A binder for the DUF86 domain-containing protein from Deinococcus faces a site of mixed chemistry. Its helices and loops expose aliphatic and aromatic side chains among charged and polar ones, so a partner must cover the greasy surface without leaving polar groups stranded away from water.

The target sequence is: MTQVPDPVPYSHREKRWRWRVFDLLRAIDRVTAFTDSHTLSTFERDELAQDAALHGLARLGETTKFIPQSVQDTNPHVPWALLRDVRNLVSHDYFGIEVALVWHTARVELPALRPALQTLADGEAASGTAGQ

The starting design, a helical minibinder of 76 residues, is: MLSREEKLDLIFEMTTEIVPPGSSFELFKQVFLVLKVAAGENDDITEEEAKEIMKKVGVEEEALKAYEKIKELVNQ

In silico complex, binder last:
Amino acid sequence: MTQVPDPVPYSHREKRWRWRVFDLLRAIDRVTAFTDSHTLSTFERDELAQDAALHGLARLGETTKFIPQSVQDTNPHVPWALLRDVRNLVSHDYFGIEVALVWHTARVELPALRPALQTLADGEAASGTAGQ
Amino acid sequence: MLSREEKLDLIFEMTTEIVPPGSSFELFKQVFLVLKVAAGENDDITEEEAKEIMKKVGVEEEALKAYEKIKELVNQ
């Protein structure tokens, strides 16, 4: 006598945002890889590296739009505003400030926020245990 | 005398000490600009204009300390 398995849960639509979190993680890893061989000084002189980093940052900003507000509200330790605003890094550039900001984002901000995104992707924060 | 590259690295290092991860991009921009003036790497605003910017950032004391330290290091 064999047990009939329970019906498959309705998880595919409710978990699409987790695929977007994995996309964020991959985009972060690509931006850090594109900048790994540089210093700020070499990055400032390398327009191709700058364009690659900016493209990755734009993808991060676009992908963040697809994370539901309810997920963002239940995970306030993730800097969602920073992630949404990263596409706004390019503005009128006085004296290389925007290049330094792109560099800071790629080398400091994104690595610092990656662990919170990894936890969210793994589902631990979605269970509500991250707040304890 | 510090090279331009050494000045840029110094400005960046001190900016990141003042502006922690998760801060606004505008705060980073303003502190970085102010410290470029201190290093003599900015010709578009004056020291007085940089000081006015420092009064408007939420880290005026830290920014002023870094400003003066950069001026000392650059003049060695």
């Amino acid at each position: 006598m064999t047990q009939v398995p329970d019906p498959v849960p309705y998880s595919h639509r409710e978990k699409r945002w987790r695929w977007r979190v994995f996309d964020l993680l991959r985009a972060i890893d690509r931006v850090t890889a594109f900048t790994d061989s540089h210093t700020l000084s070499t990055f400032e002189r390398d327009e191709l590296a700058q364009d690659a980093a900016l493209h990755g940052l734009a993808r991060l900003g676009e992908t963040t739009k697809f994370i539901p507000q309810s997920v963002q509200d239940t995970n306030p330790h993730v800097p969602w505003a920073l992630l949404r605003d990263v596409r706004n890094l390019v503005s009128h550039d006085y004296f290389g400030i925007e290049v330094a900001l792109v560099w800071h984002t790629a080398r400091v901000e994104l690595p610092a926020l990656r662990p919170a995104l990894q936890t969210l992707a793994d589902g631990e924060a979605a269970s509500g245990t991250a707040g304890q | 005398m510090l090279s331009r590259e050494e000045k840029l690295d110094l400005i960046f290092e001190m900016t990141t000490e003042i502006v922690p991860p998760g801060s606004s991009f505008e705060l980073f921009k303003q502190v970085f600009l102010v410290l470029k003036v201190a290093a003599g790497e900015n010709d578009d605003i004056t020291e007085e204009e940089a000081k006015e910017i420092m009064k408007k950032v939420g880290v005026e004391e830290e920014a002023l300390k870094a400003y003066e330290k950069i001026k000392e290091l650059v003049n060695q």

All structures and binding effects described here are computed estimates that await experimental confirmation. Each candidate is made from the best design so far, called the parent sequence, and is compared with it. Changes are always in the binder.

The first candidate has threonine in place of Phe12 and phenylalanine in place of Leu33. Phe12, in helix 1, rests against the target's Leu40, Trp103 and His104, while Leu33, in helix 2, meets its Ile97. Predicted binding is reduced. The model cannot place the binder reliably, and either change could be responsible.

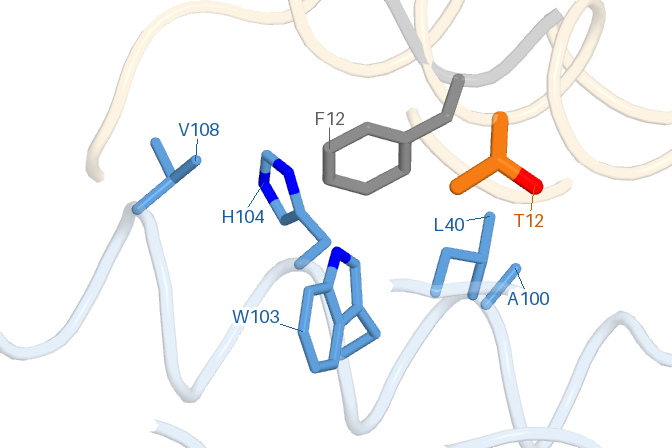
Threonine in place of Phe12 near target Leu40, Trp103 and His104, with the old side chain gray, the new one orange and target residues blue. These views use one predicted model apiece and draw its polar contacts as dashes; the description keeps to bonds found in a majority of the models.

Proline in place of Phe12 alters the same contact with target Leu40, Trp103 and His104. This candidate comes out behind in the prediction, with no dependable docking. Proline both removes the aromatic ring and tends to disrupt a helix, and either effect may contribute.

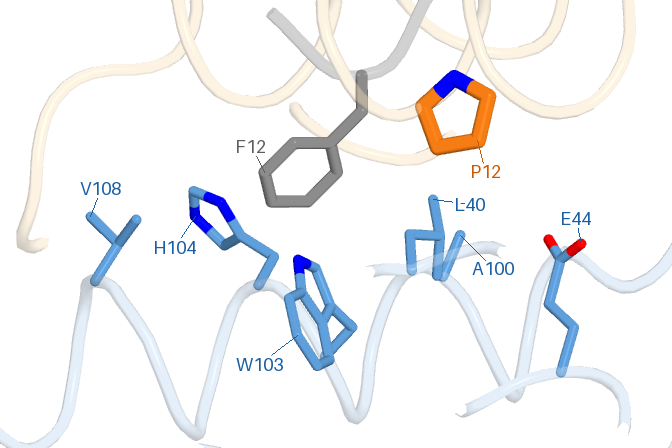
Proline in place of Phe12, near target Leu40, Trp103 and His104.

Leucine in place of Arg4 replaces a helix 1 residue that forms a salt bridge with target Glu44. The candidate is predicted to bind worse. Its position on the target is uncertain, but leucine's inability to pair with a carboxylate is a plausible cause.

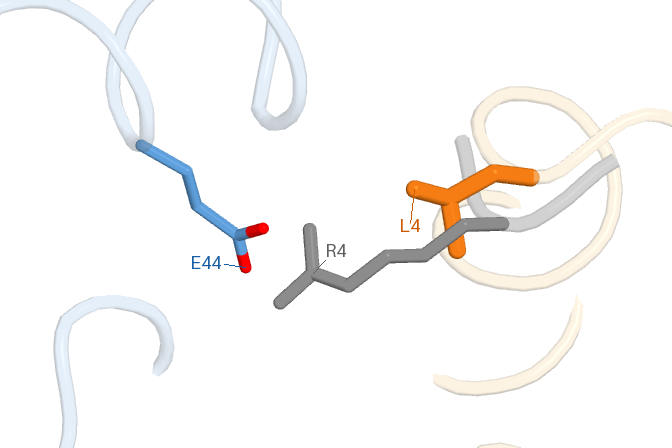
Leucine in place of Arg4, beside target Glu44.

Next come lysine in place of Gly22 and leucine in place of Phe25. The loop glycine hydrogen-bonds through its backbone to target Glu109, and Phe25, in helix 2, lies against target Leu82, Asp85, Val86, Leu89 and Leu101. By the model, this candidate is less likely to bind. No clear complex emerges; lysine might strain the loop, or leucine might cover too little of the broad patch.

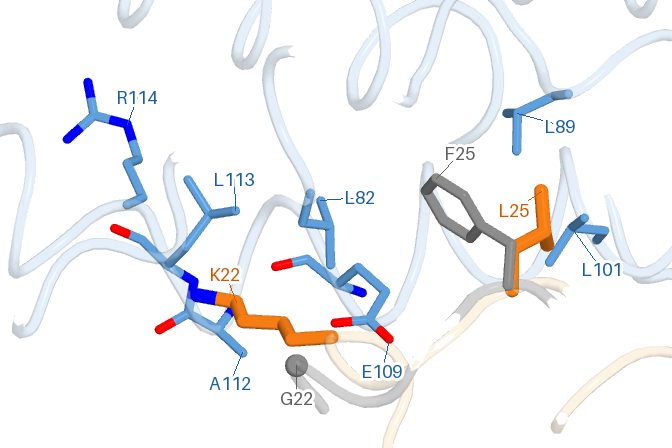
Lysine in place of Gly22 and leucine in place of Phe25, overlaid on the parent's pose near target Leu82, Leu89, Leu101 and Glu109.

Tyrosine in place of Phe28 adds a hydroxyl to a helix 2 ring that contacts target Ala100, Leu101 and His104. Predicted binding is reduced. The hydroxyl may be buried without a partner, although the modelled complex is too uncertain to show this.

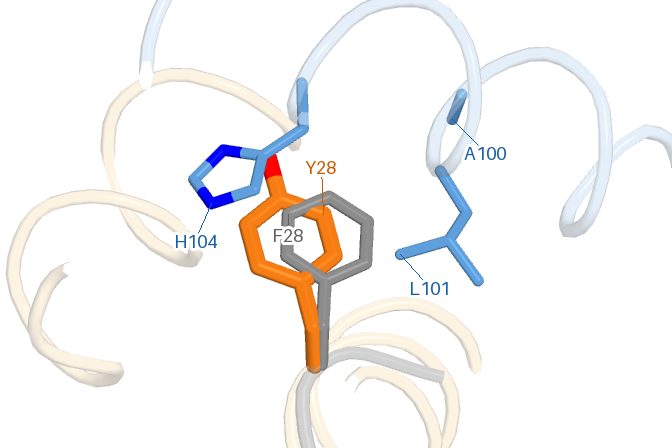
Tyrosine in place of Phe28, overlaid on the parent's pose near target Ala100, Leu101 and His104.

Another candidate combines valine in place of Asp9 with phenylalanine in place of Leu33. Asp9, in helix 1, only grazes target Leu40 and Ser41, and Leu33 leans on target Ile97. The pair comes out far behind in the prediction, with no trustworthy placement. Valine's poor fit to helices and phenylalanine's bulk are both possible causes.

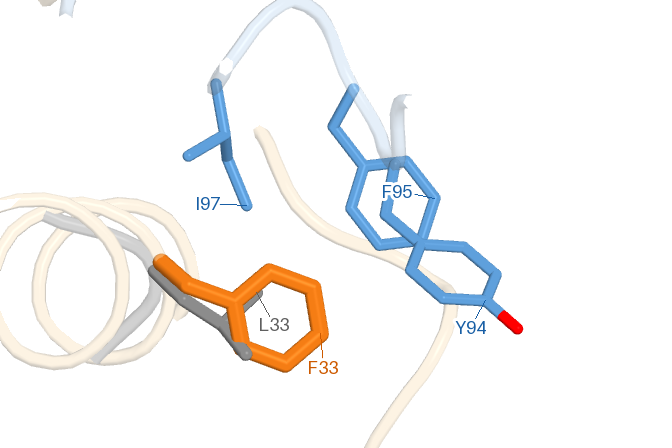
Phenylalanine in place of Leu33, overlaid on the parent's pose near target Tyr94, Phe95 and Ile97.

Aspartate in place of Pro21 and phenylalanine in place of Asp44 both alter loops. Pro21 brushes target Val108, Glu109 and Ala112, whereas Asp44 has no lasting contact. This candidate is much less likely to bind, by the model, and its contacts cannot be assigned. The new aspartate may repel target Glu109, or the phenylalanine may unsettle its own loop.

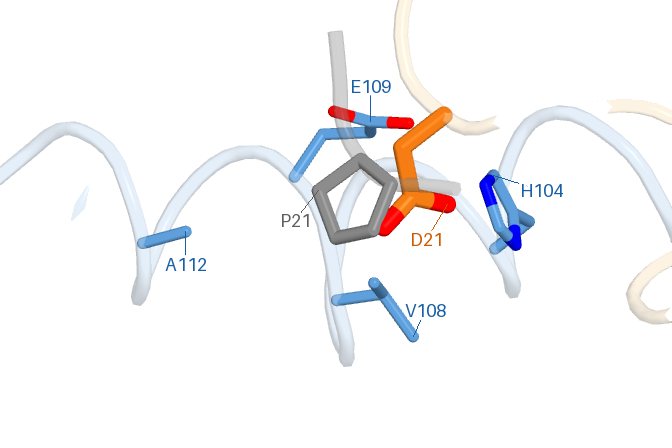
Aspartate in place of Pro21, near target Val108, Glu109 and Ala112.

Tyrosine in place of Leu33 changes only the side chain that meets target Ile97. The candidate is predicted to bind worse and finds no well-defined position. Every candidate so far with a ring here has fallen behind, which suggests limited room, though only this one isolates the position.

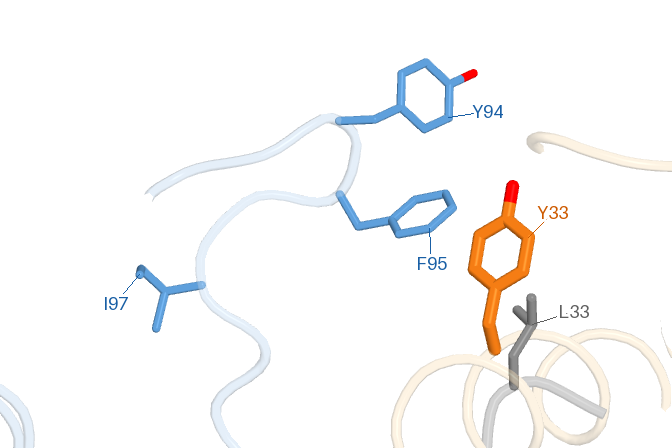
Tyrosine in place of Leu33, near target Tyr94, Phe95 and Ile97.

Isoleucine in place of Lys36 replaces a helix 2 residue that lies against target Phe95 and hydrogen-bonds to its backbone. Predicted binding is reduced. The geometry is unresolved, but the loss of lysine's hydrogen-bonding amine could explain the result.

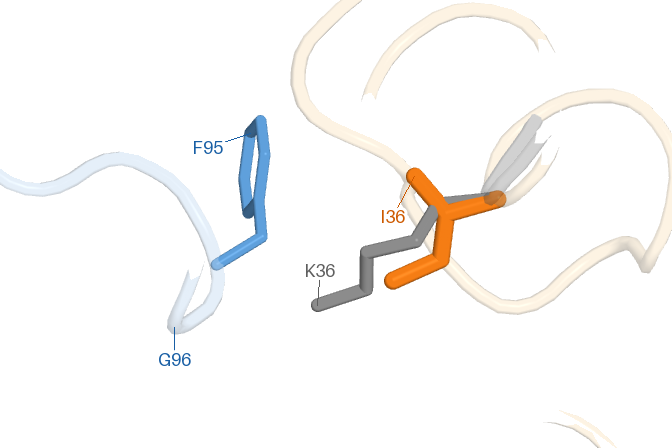
Isoleucine in place of Lys36, overlaid on the parent's pose near target Phe95 and Gly96.

Leucine in place of Lys36 brings a differently branched side chain to the same contact with target Phe95. It comes out far behind in the prediction, again without a reliable complex. Since leucine suits helices well, the shared problem is probably the loss of lysine's reach and charged tip.

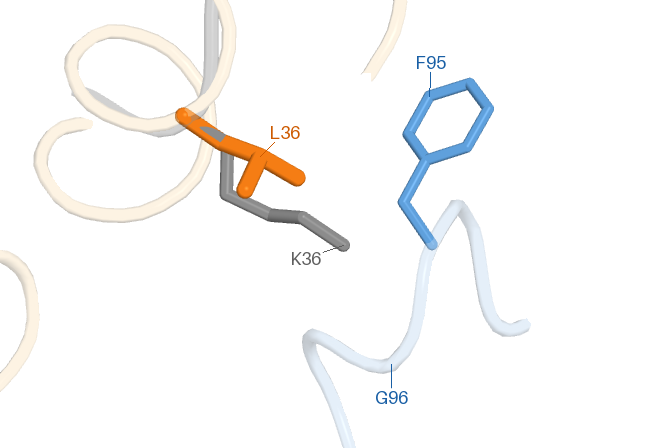
Leucine in place of Lys36, overlaid on the parent's pose near target Phe95 and Gly96.

Arginine in place of Pro21 returns to the loop that skims target Val108, Glu109 and Ala112. Predicted binding is improved, and this candidate becomes the parent sequence. Arg21 settles against Val108 and Ala112, probably because its long side chain reaches surface that proline cannot. Its charge may also suit the nearby Glu109, though no salt bridge is seen.

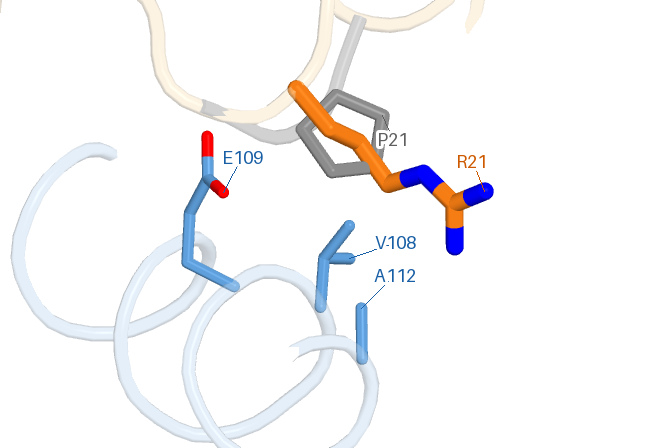
Arginine in place of Pro21, near target Val108, Glu109 and Ala112.

Tyrosine in place of Phe12 adds a hydroxyl to the ring touching target Leu40, Trp103 and His104. The candidate is predicted to bind far better and becomes the parent sequence, retaining Arg21. Tyr12 keeps all three contacts and adds a hydrogen bond to His104. Elsewhere, binder Leu8 now meets target Glu44, and binder Asp9 hydrogen-bonds to target Ser41. Keeping the ring, which threonine and proline lack, while adding a polar link appears to seat helix 1 more closely.

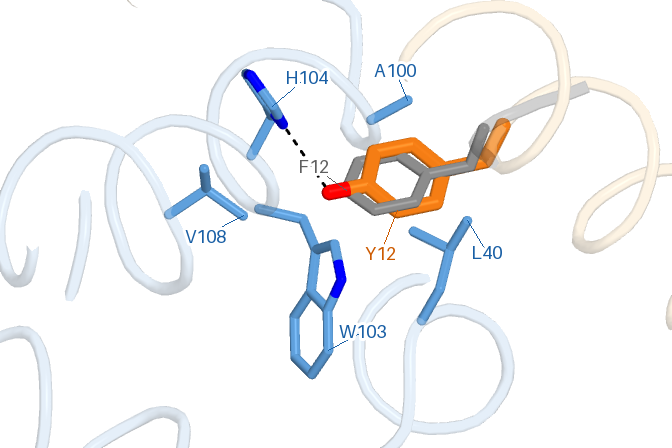
Tyrosine in place of Phe12, near target Leu40, Trp103 and His104.

Glutamine in place of Glu5 neutralizes a helix 1 residue that touches target Ser41 and forms a salt bridge with target Arg45. Predicted binding is essentially unchanged, so the parent sequence stays. Gln5 keeps the Ser41 contact without the salt bridge, suggesting that this charge pair contributes little.

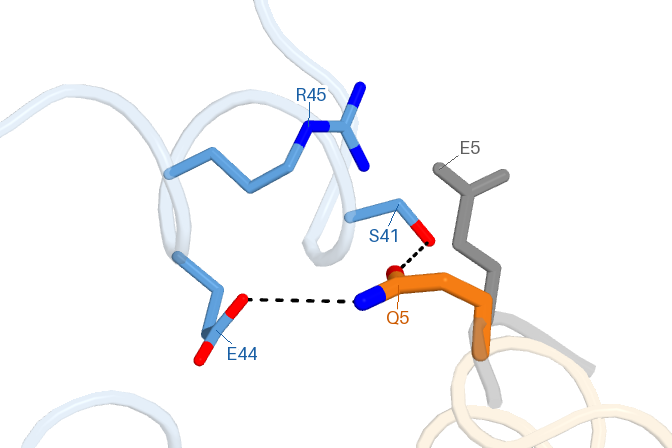
Glutamine in place of Glu5, near target Ser41, Glu44 and Arg45.

Alanine in place of Met54 shortens a helix 3 side chain that has no persistent contact with the target. The candidate comes out about level in the prediction and is not kept. Ala54 makes no regular contact either, and the binder appears to tolerate the smaller residue.

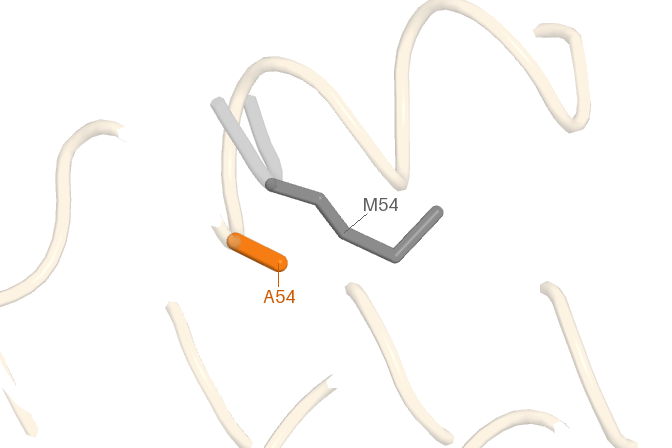
Alanine in place of Met54, with no target residue close enough to draw.

Methionine in place of Phe28 puts a flexible chain where a ring meets target Ala100, Leu101 and His104. Predicted binding is greatly reduced. Met28 still touches Leu101 and His104 but loses Ala100, and the hydrogen bond from binder Asp9 to target Ser41 disappears. Taken with the tyrosine result at this position, this suggests a need for a broad, wholly nonpolar ring.

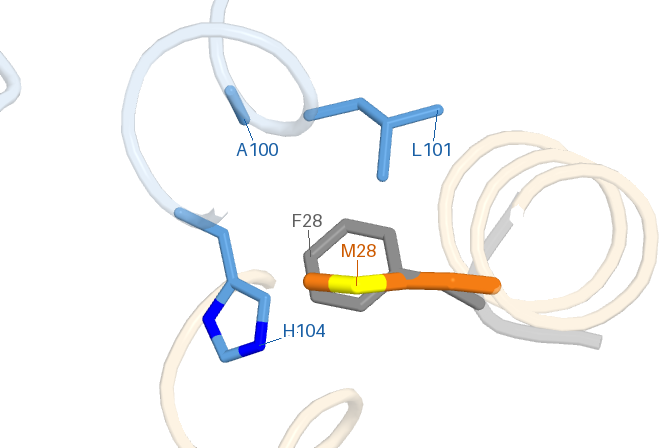
Methionine in place of Phe28, near target Ala100, Leu101 and His104.

Glutamine in place of Glu5 now accompanies phenylalanine in place of Tyr67. Glu5 contacts target Ser41 and Arg45, while Tyr67, in helix 4, has no steady partner on the target. The candidate is less likely to bind, by the model. Gln5 again keeps only Ser41, and Phe67 gains no contact. Because glutamine alone makes little difference, the helix 4 change or the combination seems responsible, for reasons the contacts do not reveal.

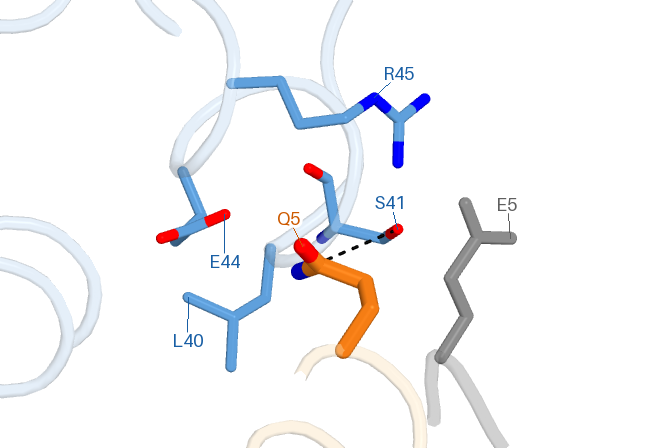
Glutamine in place of Glu5, near target Leu40, Ser41, Glu44 and Arg45.

Lysine in place of Met14, in helix 1, is paired with alanine in place of Met54. Neither methionine consistently touches the target. The candidate comes out ahead in the prediction, and both changes enter the parent sequence. Neither new residue engages the target, so the contacts offer no explanation. As Ala54 alone has little effect, the gain probably involves Lys14, by itself or together with the alanine.

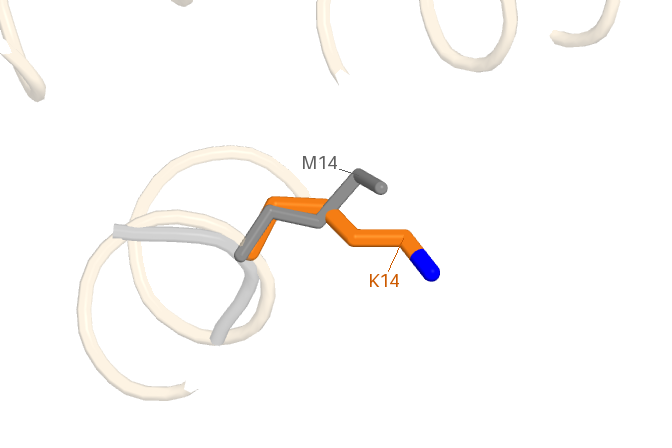
Lysine in place of Met14, with no target residue close enough to draw.

Proline in place of Glu5 and threonine in place of Asp9 alter two residues that contact target Ser41, the aspartate through a hydrogen bond; Glu5 also pairs with target Arg45. Predicted binding is about the same, and the parent sequence stands. Pro5 only grazes target Ser41 and Arg45, Thr9 only brushes target Leu40 and Ser41, and binder Arg4 loses its salt bridge to target Glu44. These polar links seem dispensable in this background, so the earlier setback at Arg4 may depend on its parent or involve more than the bridge.

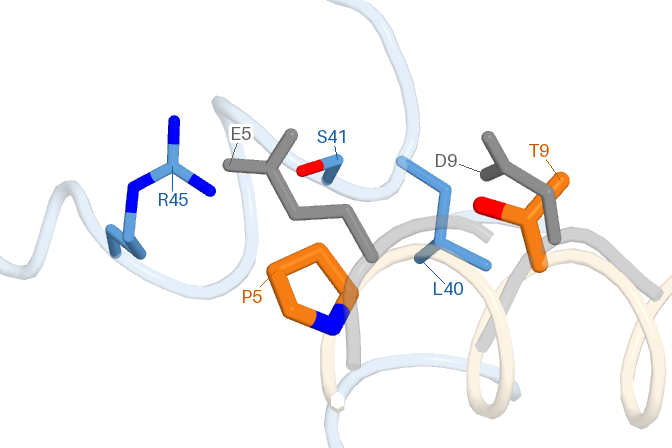
Proline in place of Glu5 and threonine in place of Asp9, near target Leu40, Ser41 and Arg45.

The best design overall carries Tyr12, Lys14, Arg21 and Ala54. It is predicted to bind far better than the starting design, and its interface is modelled with confidence. Its sequence is: MLSREEKLDLIYEKTTEIVPRGSSFELFKQVFLVLKVAAGENDDITEEEAKEIAKKVGVEEEALKAYEKIKELVNQ

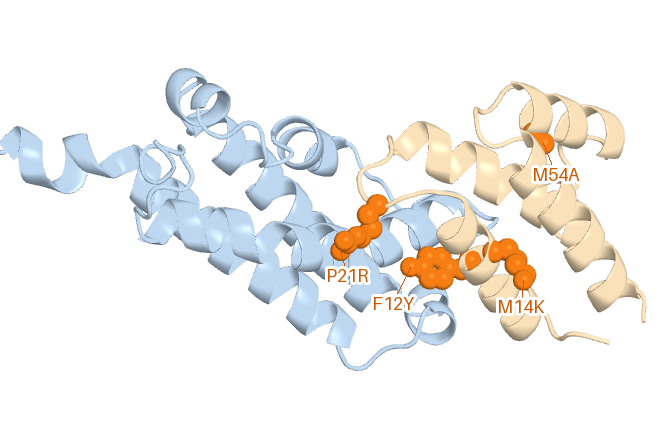
The whole final complex, with the target pale blue, the binder pale orange and side chains that differ from the start as orange spheres.

The predictions favor a binder with an aromatic center, in which each ring suits its surroundings. Position 12 does best with tyrosine, which covers target Leu40 and Trp103 and hydrogen-bonds to His104, whereas position 28 does best with phenylalanine against target Ala100, Leu101 and His104. Binder Phe25 and Phe32 extend this nonpolar face, though neither is tested alone. Around it, the model favors leucine at 33 against target Ile97, and long, positively charged side chains at 21 and 36: arginine over target Val108 and Ala112, and lysine beside target Phe95. The polar contacts at binder positions 5 and 9 look more negotiable, while arginine is preferred to leucine at 4. The predictions argue against removing the ring at 12 or 28, adding a hydroxyl at 28, putting an aromatic residue at 33, or exchanging the lysine at 36 for a branched hydrocarbon side chain.